# Side-chain swaps in a nanobody against a DUF507 protein

The target was a DUF507 domain-containing protein from Candidatus Moranbacteria.

Target sequence: MKQADIKKSLLEELGLSGIPKEKQEQLVVKMTEVLLKRIFLETVNKLDEKNREEYAKMIENNPTPEELDEFLSSRINNYDEMINTIIENFKEEMKKKTENVN

Starting nanobody, numbered sequentially rather than by an antibody scheme: QVQLVESGGGLVQTGDSLRLSCAASGRTSRAYAMGWFRQAPGKERELVAAIILLFGYPYYADFAKGRFTISRDNAKNMLYLRMSSLKPEDTAVYYCAAFGYGSVGLTPEDVSYWGQGTQVTVSS

Structure prediction before any mutation:
Amino acid sequence: MKQADIKKSLLEELGLSGIPKEKQEQLVVKMTEVLLKRIFLETVNKLDEKNREEYAKMIENNPTPEELDEFLSSRINNYDEMINTIIENFKEEMKKKTENVN
Amino acid sequence: QVQLVESGGGLVQTGDSLRLSCAASGRTSRAYAMGWFRQAPGKERELVAAIILLFGYPYYADFAKGRFTISRDNAKNMLYLRMSSLKPEDTAVYYCAAFGYGSVGLTPEDVSYWGQGTQVTVSS
């Protein structure tokens, strides 16, 4: 049994790393878009009303990605844990959807 | 709060290989992608390669395809760029970059955290 490689990608975990490269790219793009949308929605859900108003004003002023990251991490308790939870739930959902291929 | 420190740059000859390393520390879970940019004197920073961390999926600029390989060691929080068949036009400062979840894309304007850069010089 090969020692576990902690660098396994989600495509490898799903058994999809052998499909054509064009299809792999299409899946990566689509899955990334879904993941980023879920993180955005949960971010808004975790901000209270006051912080949502500040967030909306910040967005209107074309913030840098660093400014966004610092705002969100300072206003959401356990922001990193929130992101990790969303990622793990996403992985499990994708694994469940692909288990019946064959 | 993500700190990126590049190493492995230097002076090499045309045709040589070189491996750049980027040590990431801090809250690295805030990145969906990491990558390498380069900047030659008088030019804009340009993407060399990036990897979408969750999928392990690499993207390469056209000039890098077939010559450069990006990889990640998750256990060590290291990002690598193996460069082979180096040419004088590869001379640049190479920057490690992390792309946070607040932006979509792989342009310099999408980068949340930059390293300080490492100089690569390729002589004739």

Every structure and binding outcome described here was computed, and none was measured.

## Round 1: L54T

Swapping L54 in CDR2 for threonine gave a predicted loss. In the starting design, the first parent, this leucine lay against the target's L10, I87, F90 and K91, and its backbone hydrogen-bonded to that of L10. With threonine, the nanobody could not be placed reliably. A shorter, partly polar side chain probably filled this greasy patch poorly.

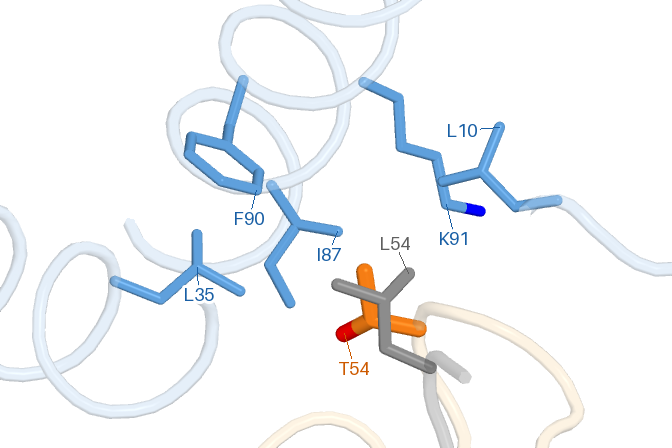
L54T near target L10, I87, F90 and K91, with the old side chain gray, the new one orange and target residues blue. Dashes in these pictures mark polar contacts in a single prediction; the text counts only contacts that most of the models share.

## Round 2: E109D

E109D, in CDR3, left predicted binding essentially unchanged. Glutamate only grazed the target's P65, as did aspartate, although the binder's S112 lost its own contact with that proline. Shortening a side chain at the rim while keeping its charge seemed to matter little, and the parent stayed.

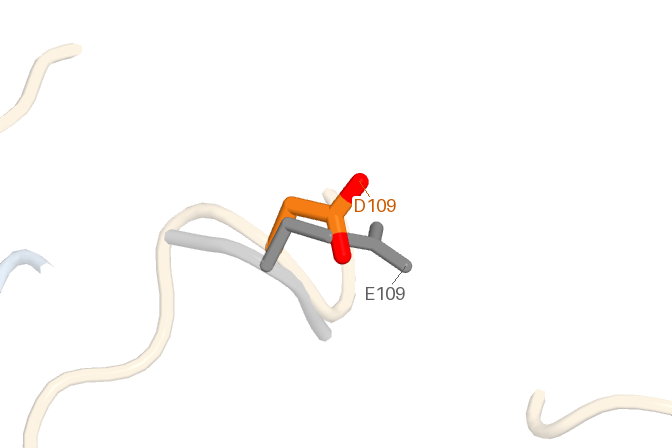
E109D, with no target residue close enough to be drawn.

## Round 3: L54M

Methionine at position 54 was predicted to diminish binding. No dependable binding mode replaced the one in which leucine met the target's L10, I87, F90 and K91. Since methionine is also hydrophobic, greasiness alone was apparently insufficient. Together with threonine, it suggested a preference for leucine's particular reach and branched shape.

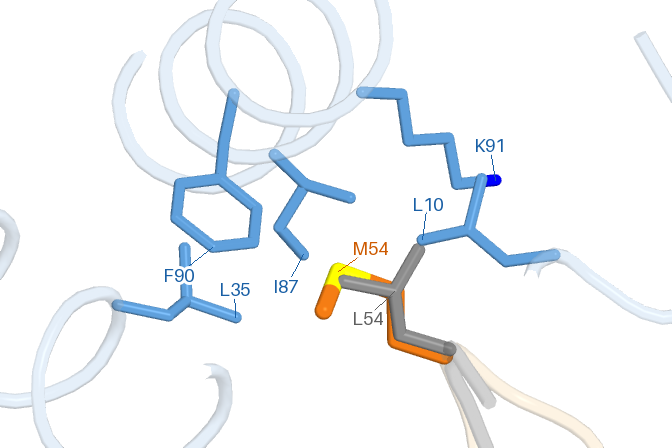
L54M beside target L10, L35, I87, F90 and K91.

## Round 4: Y59V

The CDR2 swap Y59V made no appreciable predicted difference and was not kept. Tyrosine had rested on the target's E25, whereas the smaller valine made no consistent contact. That ring against an acidic side chain evidently contributed little.

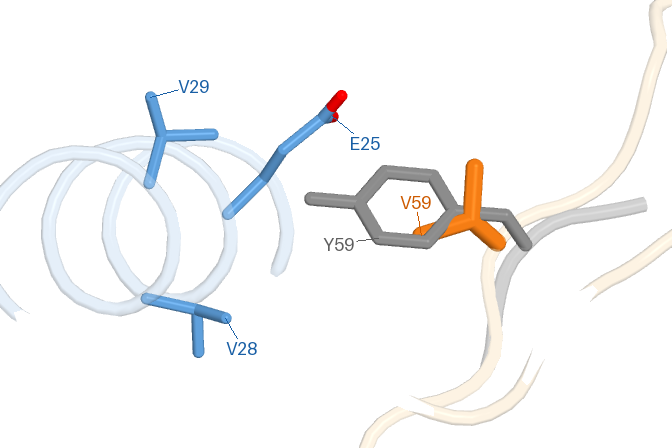
Y59V with target E25, V28 and V29.

## Round 5: Y32W

Y32W, in CDR1, brought a predicted gain and became the new parent. Tryptophan sat on the same target residues as tyrosine had, T32 and L36, while the binder's L54 lost touch with target I87. With no new partner for the ring, the contacts did not explain the gain. The broader indole may simply have covered this largely nonpolar helical surface more fully.

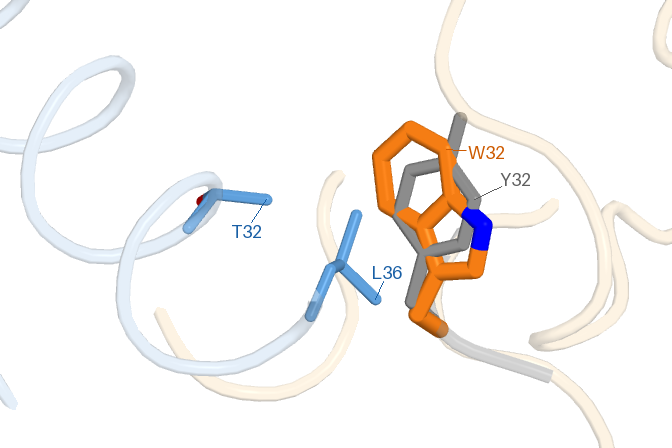
Y32W against target T32 and L36.

## Round 6: Y101H

Replacing Y101 in CDR3 with histidine produced a predicted loss against the W32 parent. Both rings contacted the target's L36, I39 and I83, but the binder's Y113 lost a hydrogen bond to target E70. The likelier cost was at position 101 itself, where a smaller, more polar ring now faced aliphatic side chains. Keeping the same neighbours did not guarantee an equally good fit.

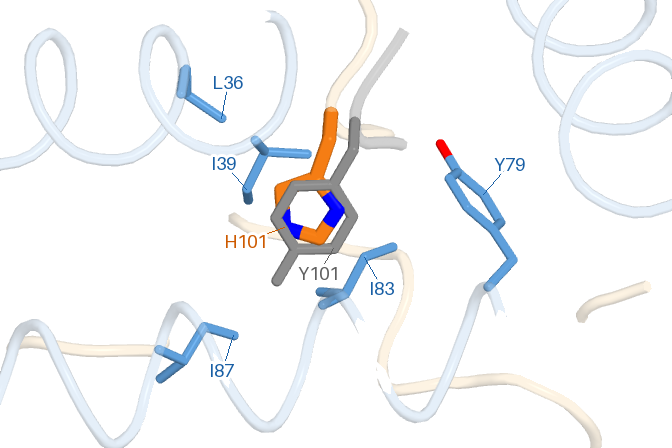
Y101H among target L36, I39, Y79, I83 and I87.

## Round 7: Y101Q

With Y101Q, the predicted loss was large. Tyrosine's seat on the target's L36, I39 and I83 gave way to an uncertain placement of the whole nanobody. Glutamine has no ring, and its amide needs hydrogen-bond partners that those side chains cannot supply.

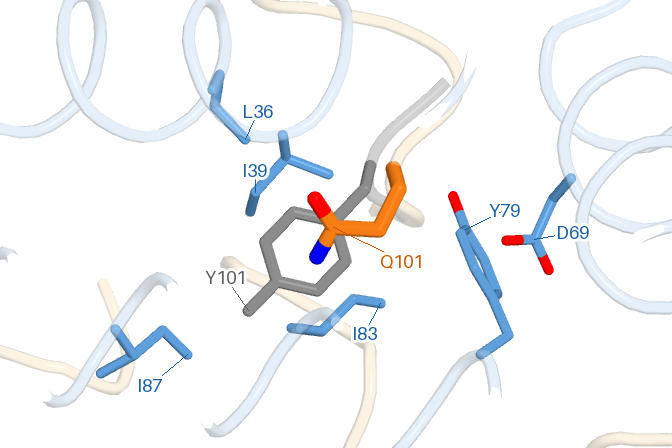
Y101Q with target residues including L36, I39, I83 and I87.

## Round 8: Y101K

Y101K was likewise predicted to diminish binding sharply, and no convincing complex emerged. Lysine in tyrosine's place would have brought a charge up to the target's L36, I39 and I83. The series pointed to a need for a large, mostly nonpolar ring, with histidine perhaps suffering least because it remained flat and aromatic. Y101 stayed.

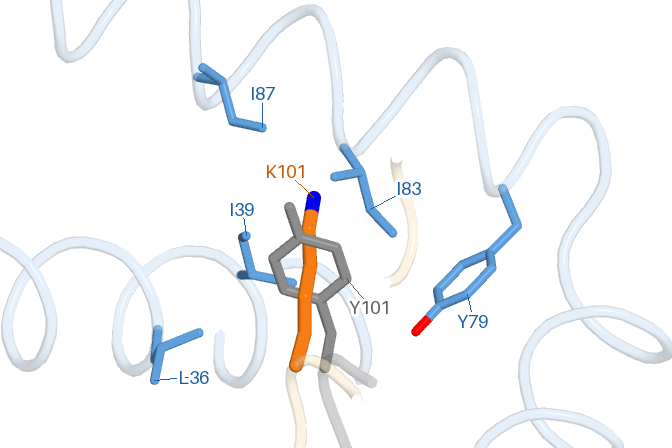
Y101K laid onto the parent's pose, near target L36, I39, Y79, I83 and I87.

## Round 9: Y57P

A large predicted loss followed Y57P in CDR2. Tyrosine had spread across the target's L11, Q24, E25 and V28, and the proline variant had no well-defined position on the target. Proline both removed the aromatic surface and constrained the backbone near the binder's L54 and F55, so either effect could have been responsible.

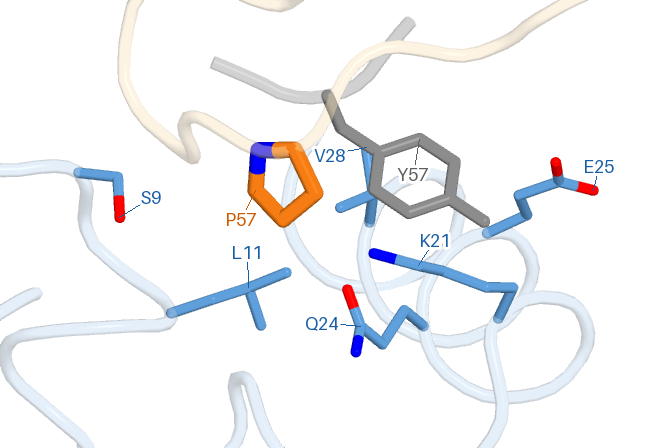
Y57P near target L11, Q24, E25 and V28.

## Round 10: Y113F

Y113F, at the end of CDR3, was about neutral for predicted binding and was not carried forward. Tyrosine had leaned on the target's E66 and D69 and hydrogen-bonded to D69 and E70; phenylalanine kept only the E66 contact. Those bonds probably earned little because water could serve the same carboxylates. This also argued against the lost E70 bond as the cause of the Y101H result.

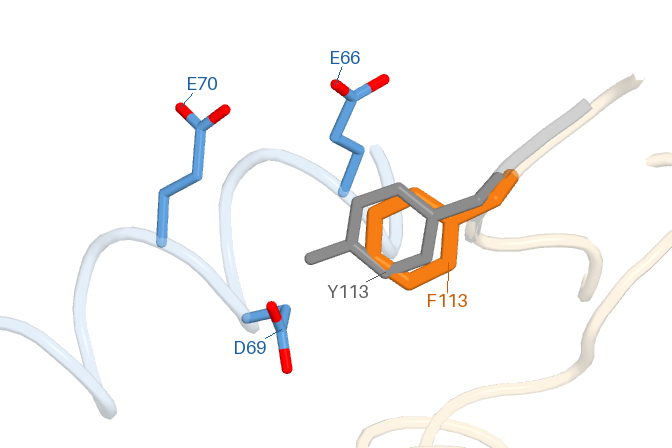
Y113F beside target E66, D69 and E70.

## Round 11: V104I

Predicted binding held roughly level with V104I in CDR3. Valine touched the target's L36, and isoleucine reached E33 as well. The extra carbon thus met a charged residue, which presumably offered little hydrophobic reward. The parent kept valine.

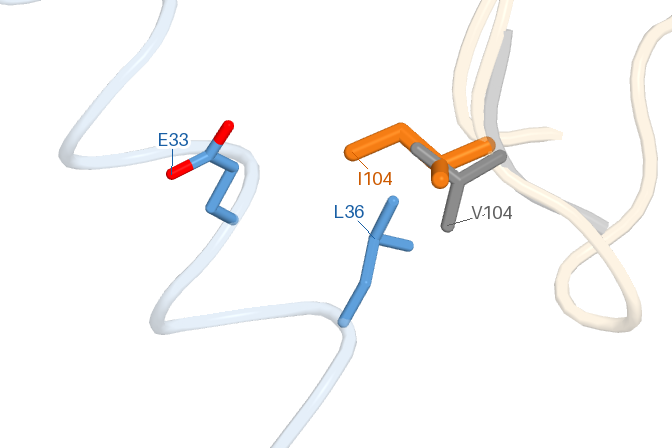
V104I next to target E33 and L36.

## Round 12: F55Y

F55Y, in CDR2, caused a large predicted loss. Phenylalanine had nestled among the target's L10, V28 and M31, but with tyrosine the binding mode was unresolved. The only addition was a hydroxyl, which suggested a snug nonpolar pocket with neither room nor a partner for it.

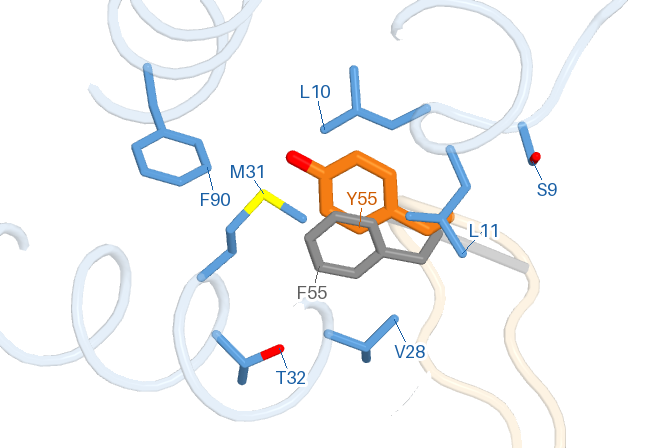
F55Y laid onto the parent's pose, with target residues including L10, V28 and M31.

## Round 13: F55L

Leucine at 55 was also predicted to diminish binding, though less severely than tyrosine. Again, no trustworthy complex took the place of the parent's. Leucine matched the nonpolar character of the target's L10, V28 and M31, but probably lacked the volume and flat face to fill the space between them.

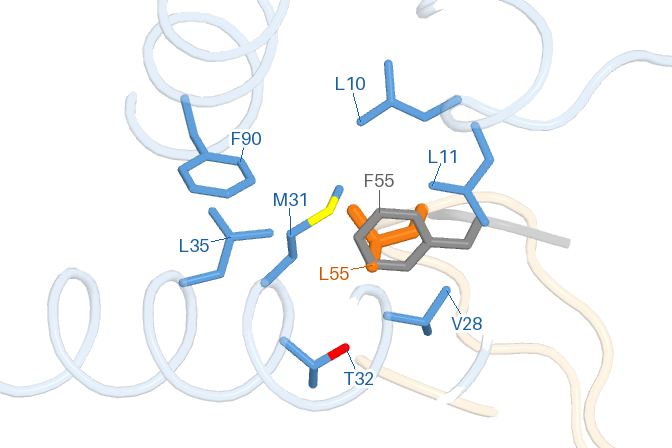
F55L amid target L10, L11, V28, M31, T32, L35 and F90.

## Round 14: F55H

F55H gave a large predicted loss. Histidine kept a ring where phenylalanine had met the target's L10, V28 and M31, yet the nanobody could not be positioned with confidence. Both polar aromatics had fared worse than leucine, implying that this pocket objected more to polarity than to an imperfect shape. F55 remained.

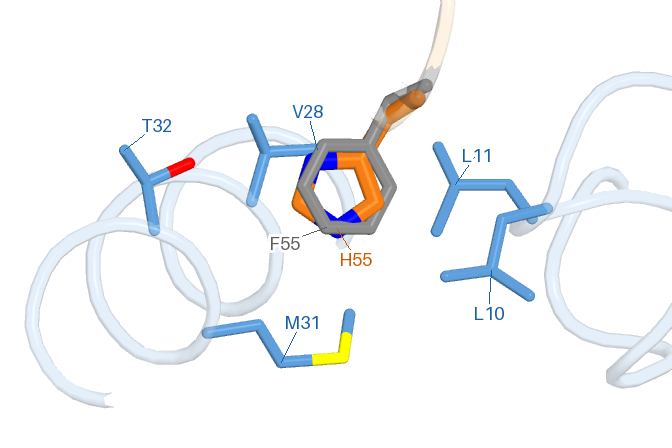
F55H laid onto the parent's pose, near target L10, L11, V28, M31 and T32.

## Round 15: R30Y

R30Y, in CDR1, was predicted to boost binding substantially, and it joined W32 in the parent. Arginine had formed salt bridges with the target's D69, E70 and D80 and a hydrogen bond with S73. Tyrosine made no persistent contact at all. Meanwhile the binder's R27 gained a salt bridge to target D69 and contacts with S73 and Y79.

The benefit therefore looked indirect. Two nearby arginines may have competed for one acidic patch, and removing one may have let the loop settle better. With no other replacement tried here, the value of tyrosine itself remained unclear.

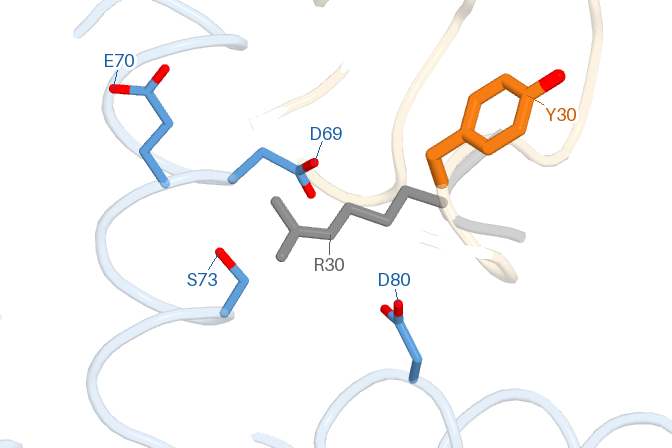
R30Y with target D69, E70, S73 and D80.

## Round 16: G102T

G102T, in CDR3, yielded a predicted gain over the Y30 and W32 parent and was kept. Glycine had only brushed the target's L68. Threonine packed against L68 and D69 and hydrogen-bonded to the backbone of P65. It plausibly filled a gap with a small side chain offering both a methyl and a hydroxyl, and may have stiffened the loop too.

Contacts also shifted elsewhere. The binder's Y30 came to rest on target D80, and the backbones of L54 and F55 regained hydrogen bonds to target L10 and S9, respectively. The binder's R27 stopped packing on target Y79 and D80, and its T28 lost a backbone hydrogen bond to D80. The gain may thus have included a small reseating of the nanobody.

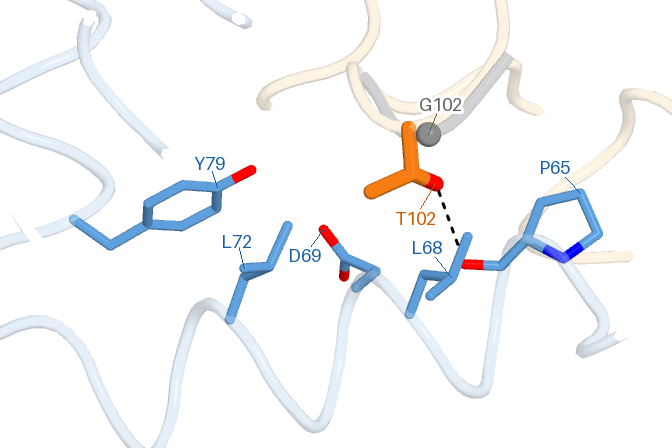
G102T near target P65, L68, D69, L72 and Y79.

## The final design

The best design overall carried R30Y, Y32W and G102T. Its interface was modelled with confidence, and it showed a large predicted gain over the start.

Final sequence: QVQLVESGGGLVQTGDSLRLSCAASGRTSYAWAMGWFRQAPGKERELVAAIILLFGYPYYADFAKGRFTISRDNAKNMLYLRMSSLKPEDTAVYYCAAFGYTSVGLTPEDVSYWGQGTQVTVSS

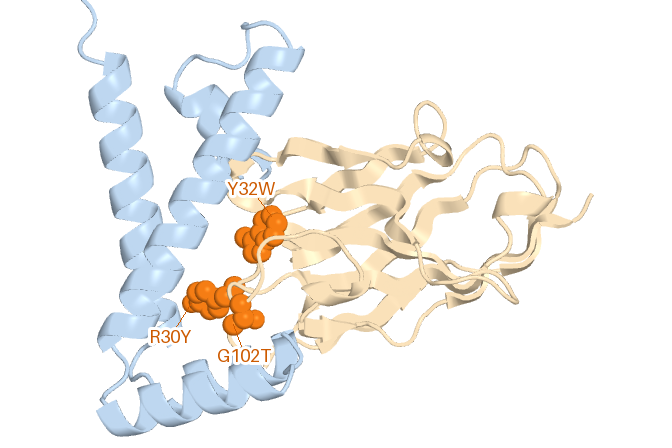
The whole final complex, with the target pale blue, the binder pale orange and the changed side chains as orange spheres.

## What this target wants

The predictions favored close nonpolar packing on the target's helices. In CDR2, that meant leucine at 54 against target L10, phenylalanine at 55 among L10, L11, V28 and M31, and keeping tyrosine at 57 over E25 and V28. Tryptophan at binder position 32 suited target T32 and L36, while tyrosine at 101 covered L36, I39, I83 and I87.

Toward the acidic edge, they favored threonine at 102, reaching the backbone of target P65, and tyrosine in place of arginine at 30, with R27 left to pair with target D80. Binder positions 59, 104, 109 and 113 tolerated the single swap tried at each, so a contact gained or lost there was a poor guide.

The changes to avoid, by these predictions, were polar or smaller side chains at 55, smaller polar or charged ones at 101, proline at 57, and threonine or even methionine at 54.